# Fitting a Three-Helix Minibinder to an Acidic, Grooved Antitoxin Surface

The target is an antitoxin from Cyanophyceae, and the sequence shown may be one domain of it. The binder is a 63-residue minibinder. All structures and outcomes here are computed, not measured, so claims about binding are model predictions rather than experimental findings.

Target sequence: MSDTINATEARANFQELINRVEYQGDRIIIEQHGKAVVAMVGLEDVKRLEALEDAIDSELLRRAIAENDGFTTLEAIIQERENKSGDRKMPNTLTKPEMH

Starting binder: YRDLRRRIRRILEMLLVFEPIPLSAVRQARRLFREIGRELRRRYGIDVDDVVAEVLEELRAAQ

Predicted starting complex, target first:
Amino acid sequence: MSDTINATEARANFQELINRVEYQGDRIIIEQHGKAVVAMVGLEDVKRLEALEDAIDSELLRRAIAENDGFTTLEAIIQERENKSGDRKMPNTLTKPEMH
Amino acid sequence: YRDLRRRIRRILEMLLVFEPIPLSAVRQARRLFREIGRELRRRYGIDVDDVVAEVLEELRAAQ
């Protein structure tokens, strides 16, 4: 309720909104034409969201390993993608620059 | 755009932690890229396969 503001008032009070978000952890919903359209959230909330997305992706990859039906390598993955994008018959053995 | 590219890079990094890489993990990563790819196409008109190729080359070069 008190964390909802229309876009005109948000523009007029932008510094105060930054202070509320940064120092008090408020999450402020911005309305336009009576419709909620965006929210202002703190940087730590953004980092938390990204961490949750990464954790979900990681868990799905981990569960997939239980199927365990063979293996590949980074170089084979890259070569396979190049083959699909074109009908190549002469695989070039070019890898990343030569390591010393 | 950067949020989706960041997510693609993290998935590929997680995949490369395995050595050798399980094929089942590659299949799961492809499912995730399909989901991300719908959003890349819808928002930006970008083909996810191009982004994956770019990130794979960056990761290969970093090894």

The site poses a mixed chemical problem. One stretch of target helix is acidic, with E50, E53, D54 and D57. Beside it lies a greasier patch of L60, L61, A64 and I65, followed by a loop, N68 to T73, that offers both backbone groups and the aromatic ring of F71. Further on, E75, I78 and R81 mix charge with oil.

The starting binder meets the acids with arginines on helix 1, the loop with P20, I21, P22 and L23, and the far end with helix 3. Each step below makes one or more substitutions in the incumbent, the best design so far by prediction. A variant predicted to be better becomes the next incumbent; otherwise its substitutions are dropped.

## Step 1: S24A

According to the prediction, the S24A variant binds the target about as well as the incumbent, which stays. S24 opens helix 2. Its side chain hydrogen-bonds to the backbone of the target's A64, it packs against A64 and E67, and its own backbone bonds to D69. A24 keeps only the A64 packing, and the neighboring R27 loses its salt bridge with E67. The contacts don't show why these losses cost so little.

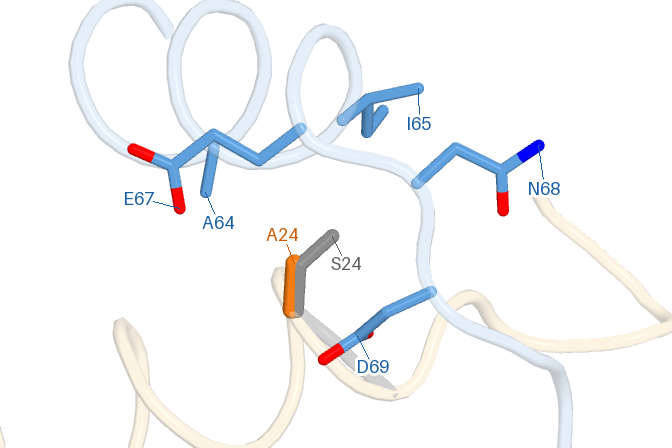
S24A, with the old side chain in gray, the new one in orange and target residues A64, I65, E67, N68 and D69 in blue. These views use one predicted model apiece and draw its polar contacts as dashes; only those that persist from model to model count as bonds in the text.

## Step 2: P20T, I21V, P22Q, V26L

All told, the P20T, I21V, P22Q, V26L variant is predicted to bind the target far more weakly, so the incumbent stays. In the incumbent, P20 and P22 pack on the target's F71, and P22 also reaches I65. I21 pairs backbone to backbone with T72 and packs on T72 and T73, while V26, on helix 2, lightly touches T72 and I77. The model can't place the variant with confidence, so its new contacts are unreadable. Trading two prolines for polar side chains probably suits F71 poorly, but the four changes can't be separated.

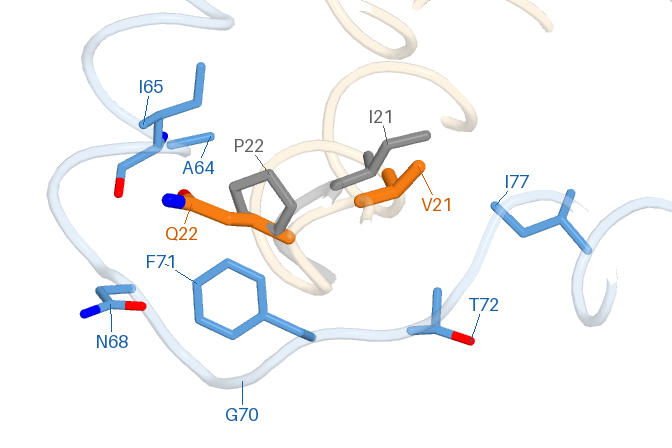
I21V and P22Q beside target residues A64, I65, N68, G70, F71, T72 and I77.

## Step 3: M14Q, I21S

Regarding the target, the M14Q, I21S variant is predicted to be a far worse binder than the incumbent, which is kept. M14, on helix 1, packs against the target's D54, S58 and L61; I21 sits in the loop against T72 and T73. Both substitutions replace a greasy side chain with a polar one, which likely weakens packing. Again the variant has no reliable pose, and the shares of the two changes are unknown.

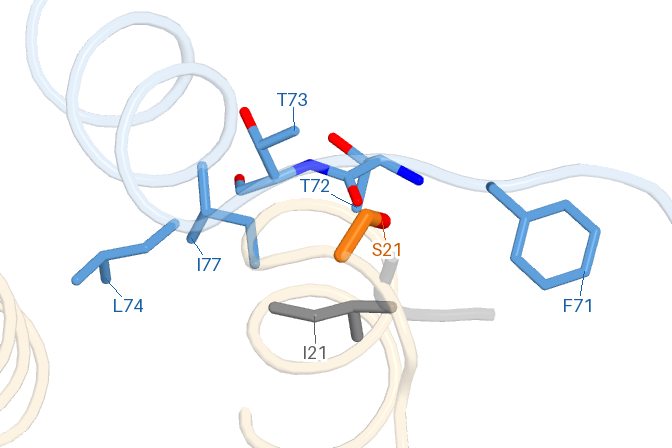
I21S, laid onto the earlier design's pose, with target residues F71, T72, T73, L74 and I77.

## Step 4: L23R

According to the prediction, the L23R variant binds the target worse than the incumbent, which remains in place. L23 begins helix 2, pairing backbone to backbone with the target's G70 and packing on G70, F71 and T72. Here the substitution stands alone, so the predicted loss belongs to it. Arginine is long and charged, a likely mismatch for a spot that leucine fills by packing. The variant's own contacts can't be trusted enough to describe.

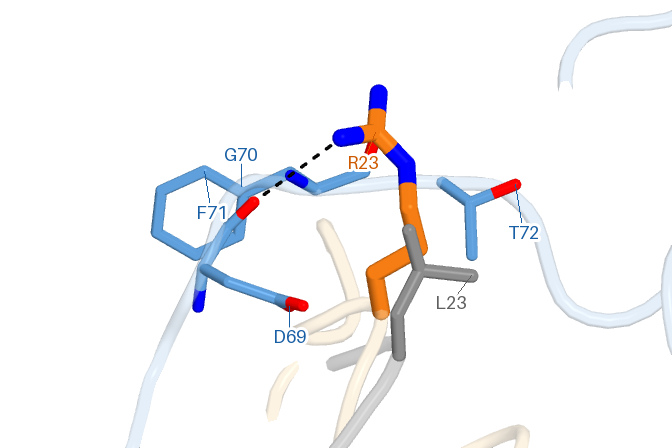
L23R near target residues D69, G70, F71 and T72.

## Step 5: V17E

All told, the V17E variant is predicted to bind the target more strongly, and V17E is carried forward. Position 17 is on helix 1 and has no steady contact with the target as either valine or glutamate. The changes appear elsewhere. The backbones of L23 and S24 now bond to the target's N68, and S24 gains a further hydrogen bond to that residue. In exchange, S24 loses its backbone bond to D69, R27 its salt bridge with E67, and D49 its salt bridge with R81. This mix of gains and losses doesn't explain the result.

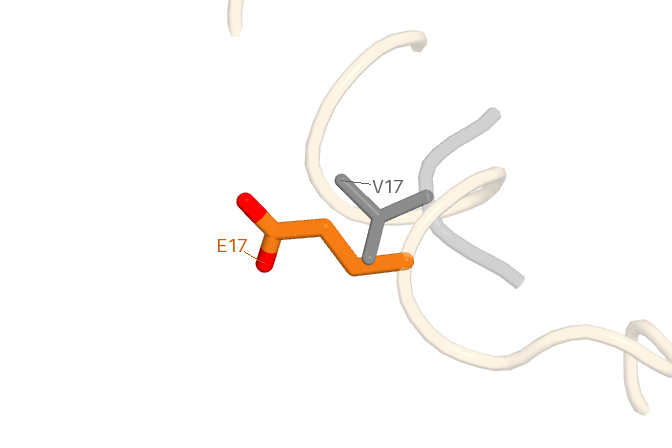
V17E on helix 1, with no target residue close enough to be drawn.

## Step 6: S24A

Regarding the target, the S24A variant is predicted to be a worse binder than the new incumbent, which keeps S24. With E17 present, S24 bonds through its side chain to the backbone of the target's A64, makes two kinds of hydrogen bond to N68, and packs on A64, E67 and N68. A24 still packs on A64 and E67, but its backbone turns to D69, and L23 loses its bond to N68. New salt bridges from R30 to E80 and D49 to R81 don't make up the difference. Alanine can't replace the serine's side-chain hydrogen bonds, which may matter more in this background than in the first.

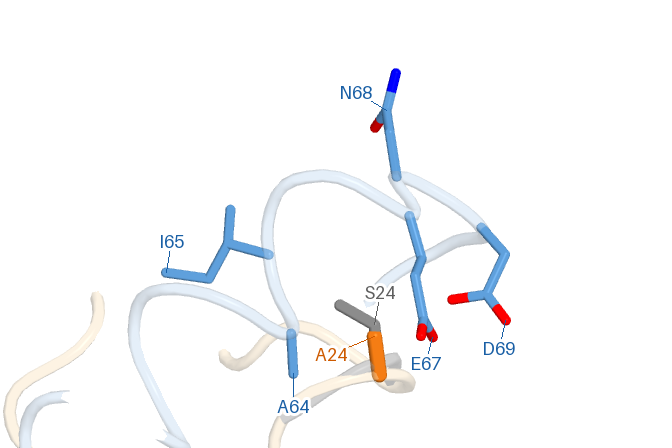
S24A in the V17E background, with target residues A64, I65, E67, N68 and D69.

## Step 7: Q28M, E35H

According to the prediction, the Q28M, E35H variant binds the target better than the incumbent, and both substitutions are carried forward. Position 28 lies on helix 2 against the target's L60, L61 and A64, and M28 packs on the same three residues as Q28 did. Methionine is the less polar of the two, which plausibly suits this greasy patch. Position 35 has no steady target contact before or after, though its contribution can't be ruled out. D49 also regains its salt bridge with R81.

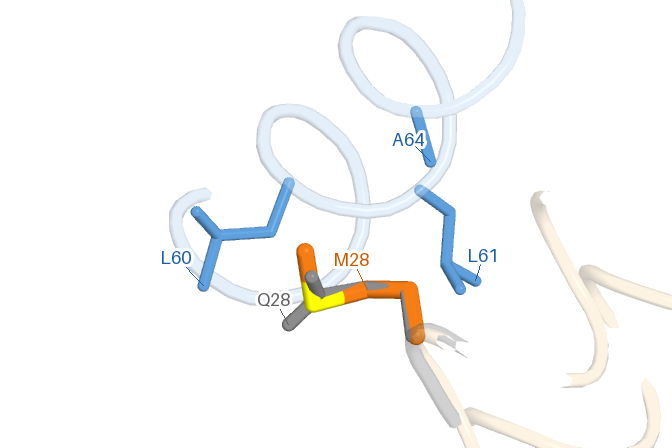
Q28M against target residues L60, L61 and A64.

## Step 8: P20D, P22K

All told, the P20D, P22K variant is predicted to bind the target far more weakly, and the incumbent stands. Both loop prolines pack on the target's F71 in the incumbent. The replacements carry full charges, one negative and one positive, and neither is a natural match for an aromatic ring. The variant's pose is too uncertain to show where the new side chains go, and the two changes aren't separated.

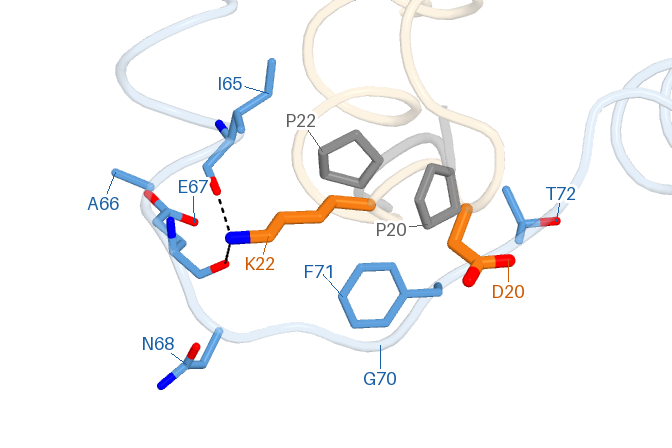
P20D and P22K near target residues I65, A66, E67, N68, G70, F71 and T72.

## Step 9: D49E

Regarding the target, the D49E variant is predicted to be about as good a binder as the incumbent, which stays. D49 starts the helix 3 contacts, with a salt bridge to the target's R81 and a backbone hydrogen bond to the same residue. E49 keeps both. The longer acid preserves the negative charge opposite arginine, which fits the unchanged result.

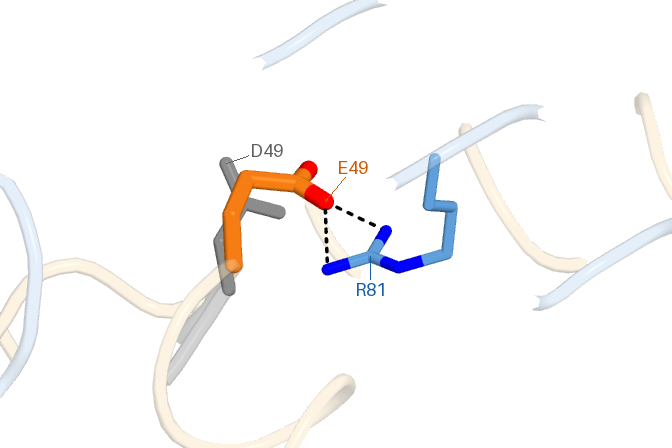
D49E facing target residue R81.

## Step 10: S24A, D49E

According to the prediction, the S24A, D49E variant binds the target worse than the incumbent, so neither substitution is kept. E49 holds R81 just as D49 does. A24 keeps its packing on the target's A64 and its backbone bond to N68, but loses the side-chain bonds to both and the packing on E67 and N68. P22 gains packing on I65. Since D49E alone was predicted to be nearly neutral in this same incumbent, the lost serine bonds are the likelier cost.

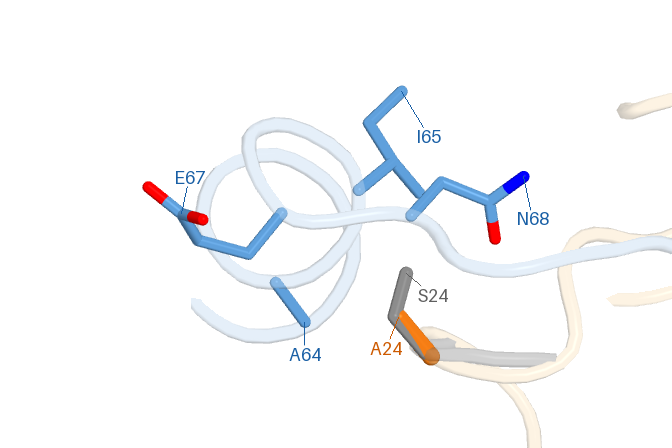
S24A, made together with D49E, near target residues A64, I65, E67 and N68.

## Step 11: D3H, D49E

All told, the D3H, D49E variant is predicted to bind the target more strongly, and both substitutions are carried forward. E49 again keeps the salt bridge and backbone bond to the target's R81. Position 3, near the start of helix 1, has no steady target contact as aspartate or histidine. D49E alone made little predicted difference, so the gain seems to need D3H, alone or in combination. Losing a negative charge may help a binder facing so many acids, but no contact confirms it.

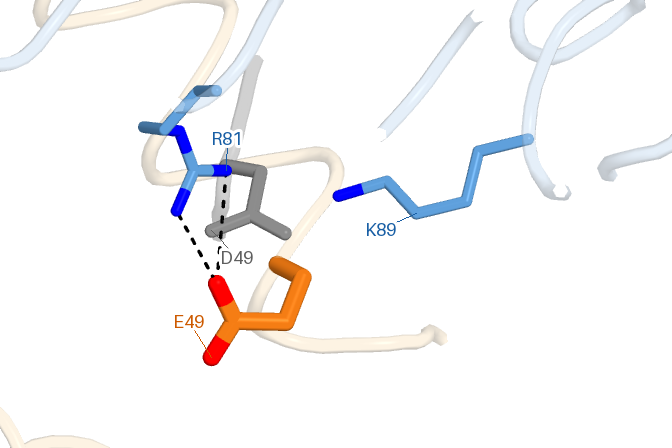
D49E, made together with D3H, near target residues R81 and K89.

## Step 12: S24H, D47E

Regarding the target, the S24H, D47E variant is predicted to be a far worse binder than the incumbent, which is retained. H24 packs on the target's A64, E67 and N68, keeps the backbone bond to N68, and bonds through its side chain to the backbone of E67 instead of A64. Nearby, F18 loses L61 and M28 loses A64; farther off, E49 loses its salt bridge with R81. Histidine's bulk may disturb the neighboring packing. D47E has no steady target contact, but its share is unknown.

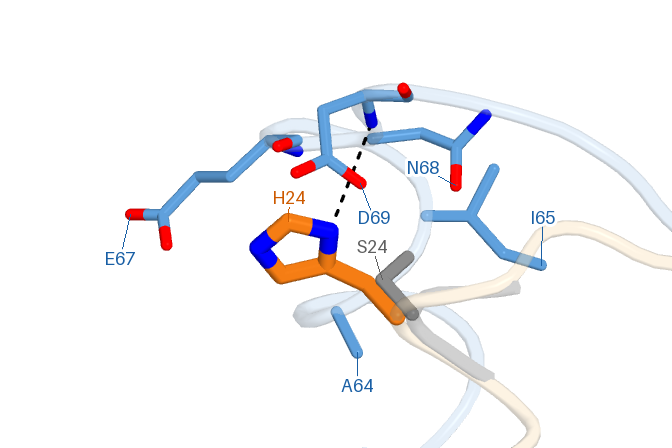
S24H with target residues A64, I65, E67, N68 and D69.

## Step 13: R6Y, A25G, R27V, L32H

According to the prediction, the R6Y, A25G, R27V, L32H variant binds the target far worse than the incumbent, which stays. R6 packs on the target's E50 and forms salt bridges with E50 and D54; Y6 has no steady contact. R27 loses its salt bridge with D69 when it becomes valine. H32 swaps leucine's packing on D57 for a hydrogen bond, and G25 keeps only a light touch on L61. R7 and R10 pick up some contact with the acids, and I21 with L74, while P22 loses F71. Removing two positive charges from an acidic site is a plausible cause, though four changes are mixed here.

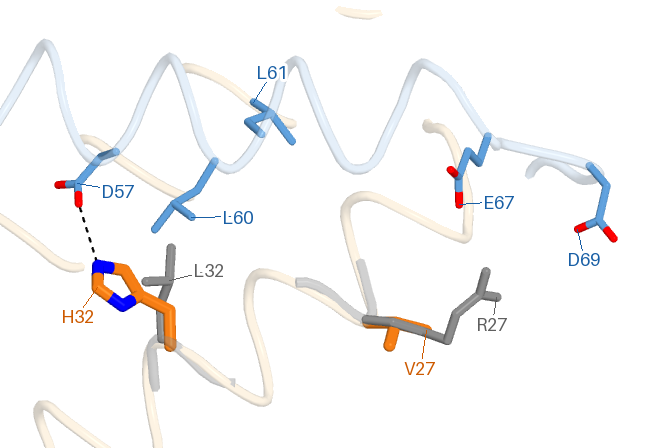
R27V and L32H near target residues D57, L60, L61, E67 and D69.

## Step 14: R7Y, L23S, A25Y, R60N

All told, the R7Y, L23S, A25Y, R60N variant is predicted to bind the target far more weakly, and nothing is carried forward. In the incumbent, R7 pairs with the target's D57, and R60, on helix 3, pairs with E75 and packs on I78. L23 packs on G70, F71 and T72, while A25 lies lightly against L61 and A64. The variant gives no dependable pose. Two salt-bridging arginines are gone, which likely hurts, but the blame can't be divided among the four.

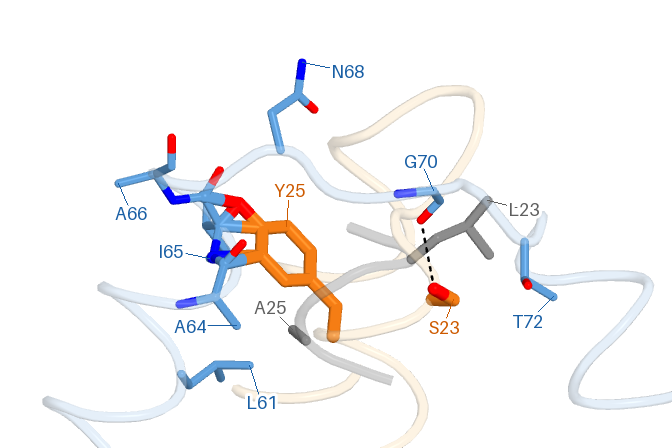
L23S and A25Y near target residues L61, A64, I65, A66, N68, G70 and T72.

## Step 15: M14Q, A25Y, R27K, A29N

Regarding the target, the M14Q, A25Y, R27K, A29N variant is predicted to be a far worse binder than the incumbent, which holds its place. M14 packs on the target's D54, D57, S58 and L61, R27 pairs with D69, and A25 and A29 touch L61 lightly. R27K keeps the positive charge, so the likelier trouble is polar or larger side chains where small or greasy ones sit. With no trustworthy pose, that remains a guess about the group.

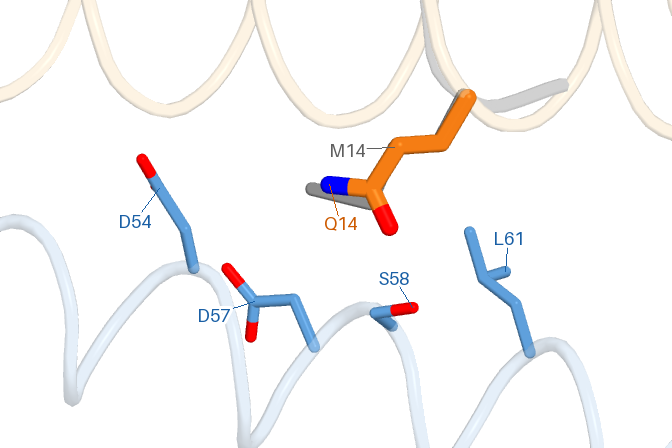
M14Q, laid onto the earlier design's pose, with target residues D54, D57, S58 and L61.

## Step 16: Y1P, S24A, H35E, R41Y

According to the prediction, the Y1P, S24A, H35E, R41Y variant binds the target better than the incumbent, and all four substitutions are carried forward. A24 loses serine's side-chain bonds to the target's A64 and N68, but keeps packing on both and the backbone bond to N68. Positions 1, 35 and 41 have no steady target contact before or after, and H35E restores the starting residue. L15 gains packing on L61, while P22 loses N68. The contacts don't explain the gain, and S24A can't be credited with it.

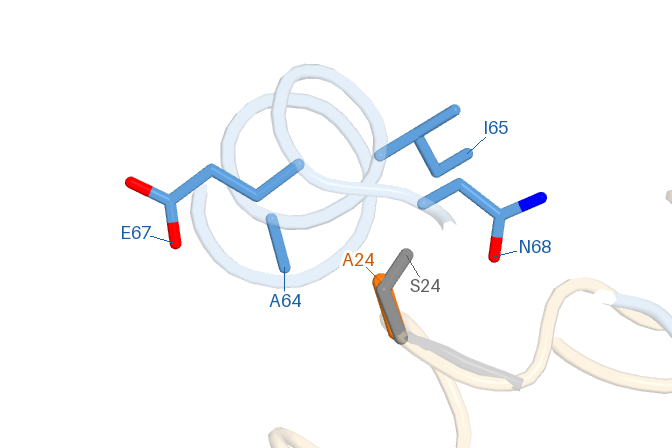
S24A, made together with Y1P, H35E and R41Y, near target residues A64, I65, E67 and N68.

## Step 17: R6K, L15I, V26L, R27S

All told, the R6K, L15I, V26L, R27S variant is predicted to bind the target more weakly, so the incumbent is unchanged. K6 keeps a salt bridge with the target's E50 but loses the packing there and the salt bridge with D54. S27 loses the pairing with D69. I15 still packs on L61, while L26 moves from M99 to I77. R10 gains E53, P22 gains N68 and A25 gains I65. The weakened charge pairing is a reasonable suspect, not an isolated cause.

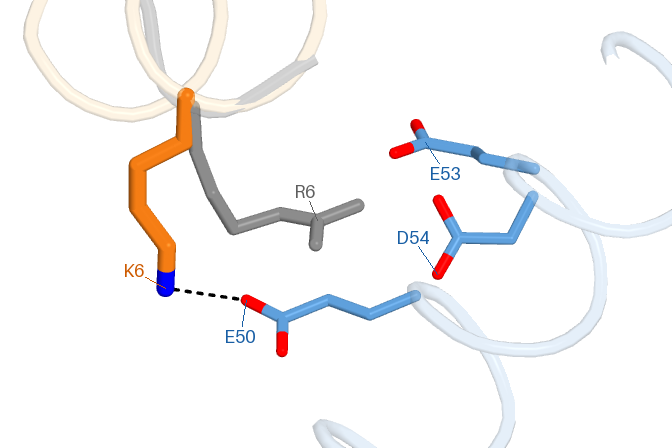
R6K beside target residues E50, E53 and D54.

## The final design

The best design is the incumbent from step 16, predicted to bind far better than the starting binder. It differs from the start by Y1P, D3H, V17E, S24A, Q28M, R41Y and D49E.

Final binder: PRHLRRRIRRILEMLLEFEPIPLAAVRMARRLFREIGRELYRRYGIDVEDVVAEVLEELRAAQ

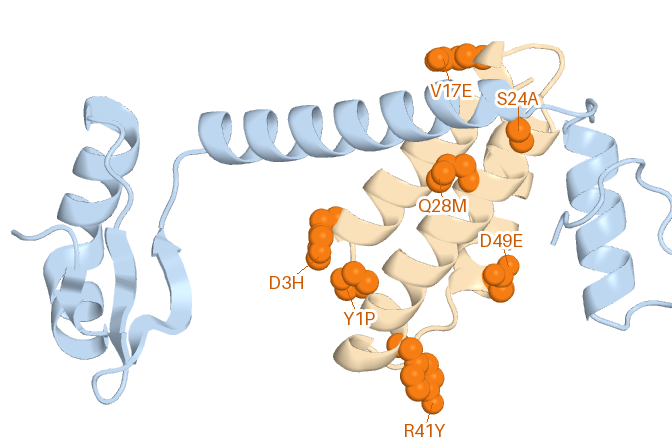
The final complex, with the target in pale blue, the binder in pale orange and the side chains that differ from the start as orange spheres.

## What this target wants from a binder

The predictions favor positive charge along helix 1, where R6, R7 and R10 face the target's E50, D54 and D57. R27 opposite D69 and R60 opposite E75 follow the same logic. Every set that altered R6, R7, R27 or R60 fared worse, though always alongside other changes. At position 49 the need is reversed: either acid serves against R81.

The middle wants greasy side chains. M14 packs on S58 and L61, and both sets containing M14Q fell far behind. M28 suits L60, L61 and A64, though its gain came with E35H. Around the loop, P20 and P22 against F71, I21 along T72 and T73, and L23 over G70, F71 and T72 are best left alone. Only L23R was tested by itself there, and it was predicted to be worse.

Position 24 depends on its surroundings. Alanine alone was nearly neutral in the first background and worse in the next, yet it sits in the best design; histidine arrived in a set that fared far worse. Small side chains look safest there.

What to avoid, then, is charge or polarity against F71 and the leucine patch, bulk where helix 2 runs close, and the loss of arginines that face acids. Some predicted gains came with substitutions that never touch the target, so contacts alone don't tell the whole story. One loose end remains: the binder's E57 sits near the target's E82, a pairing of like charges that no step has tested.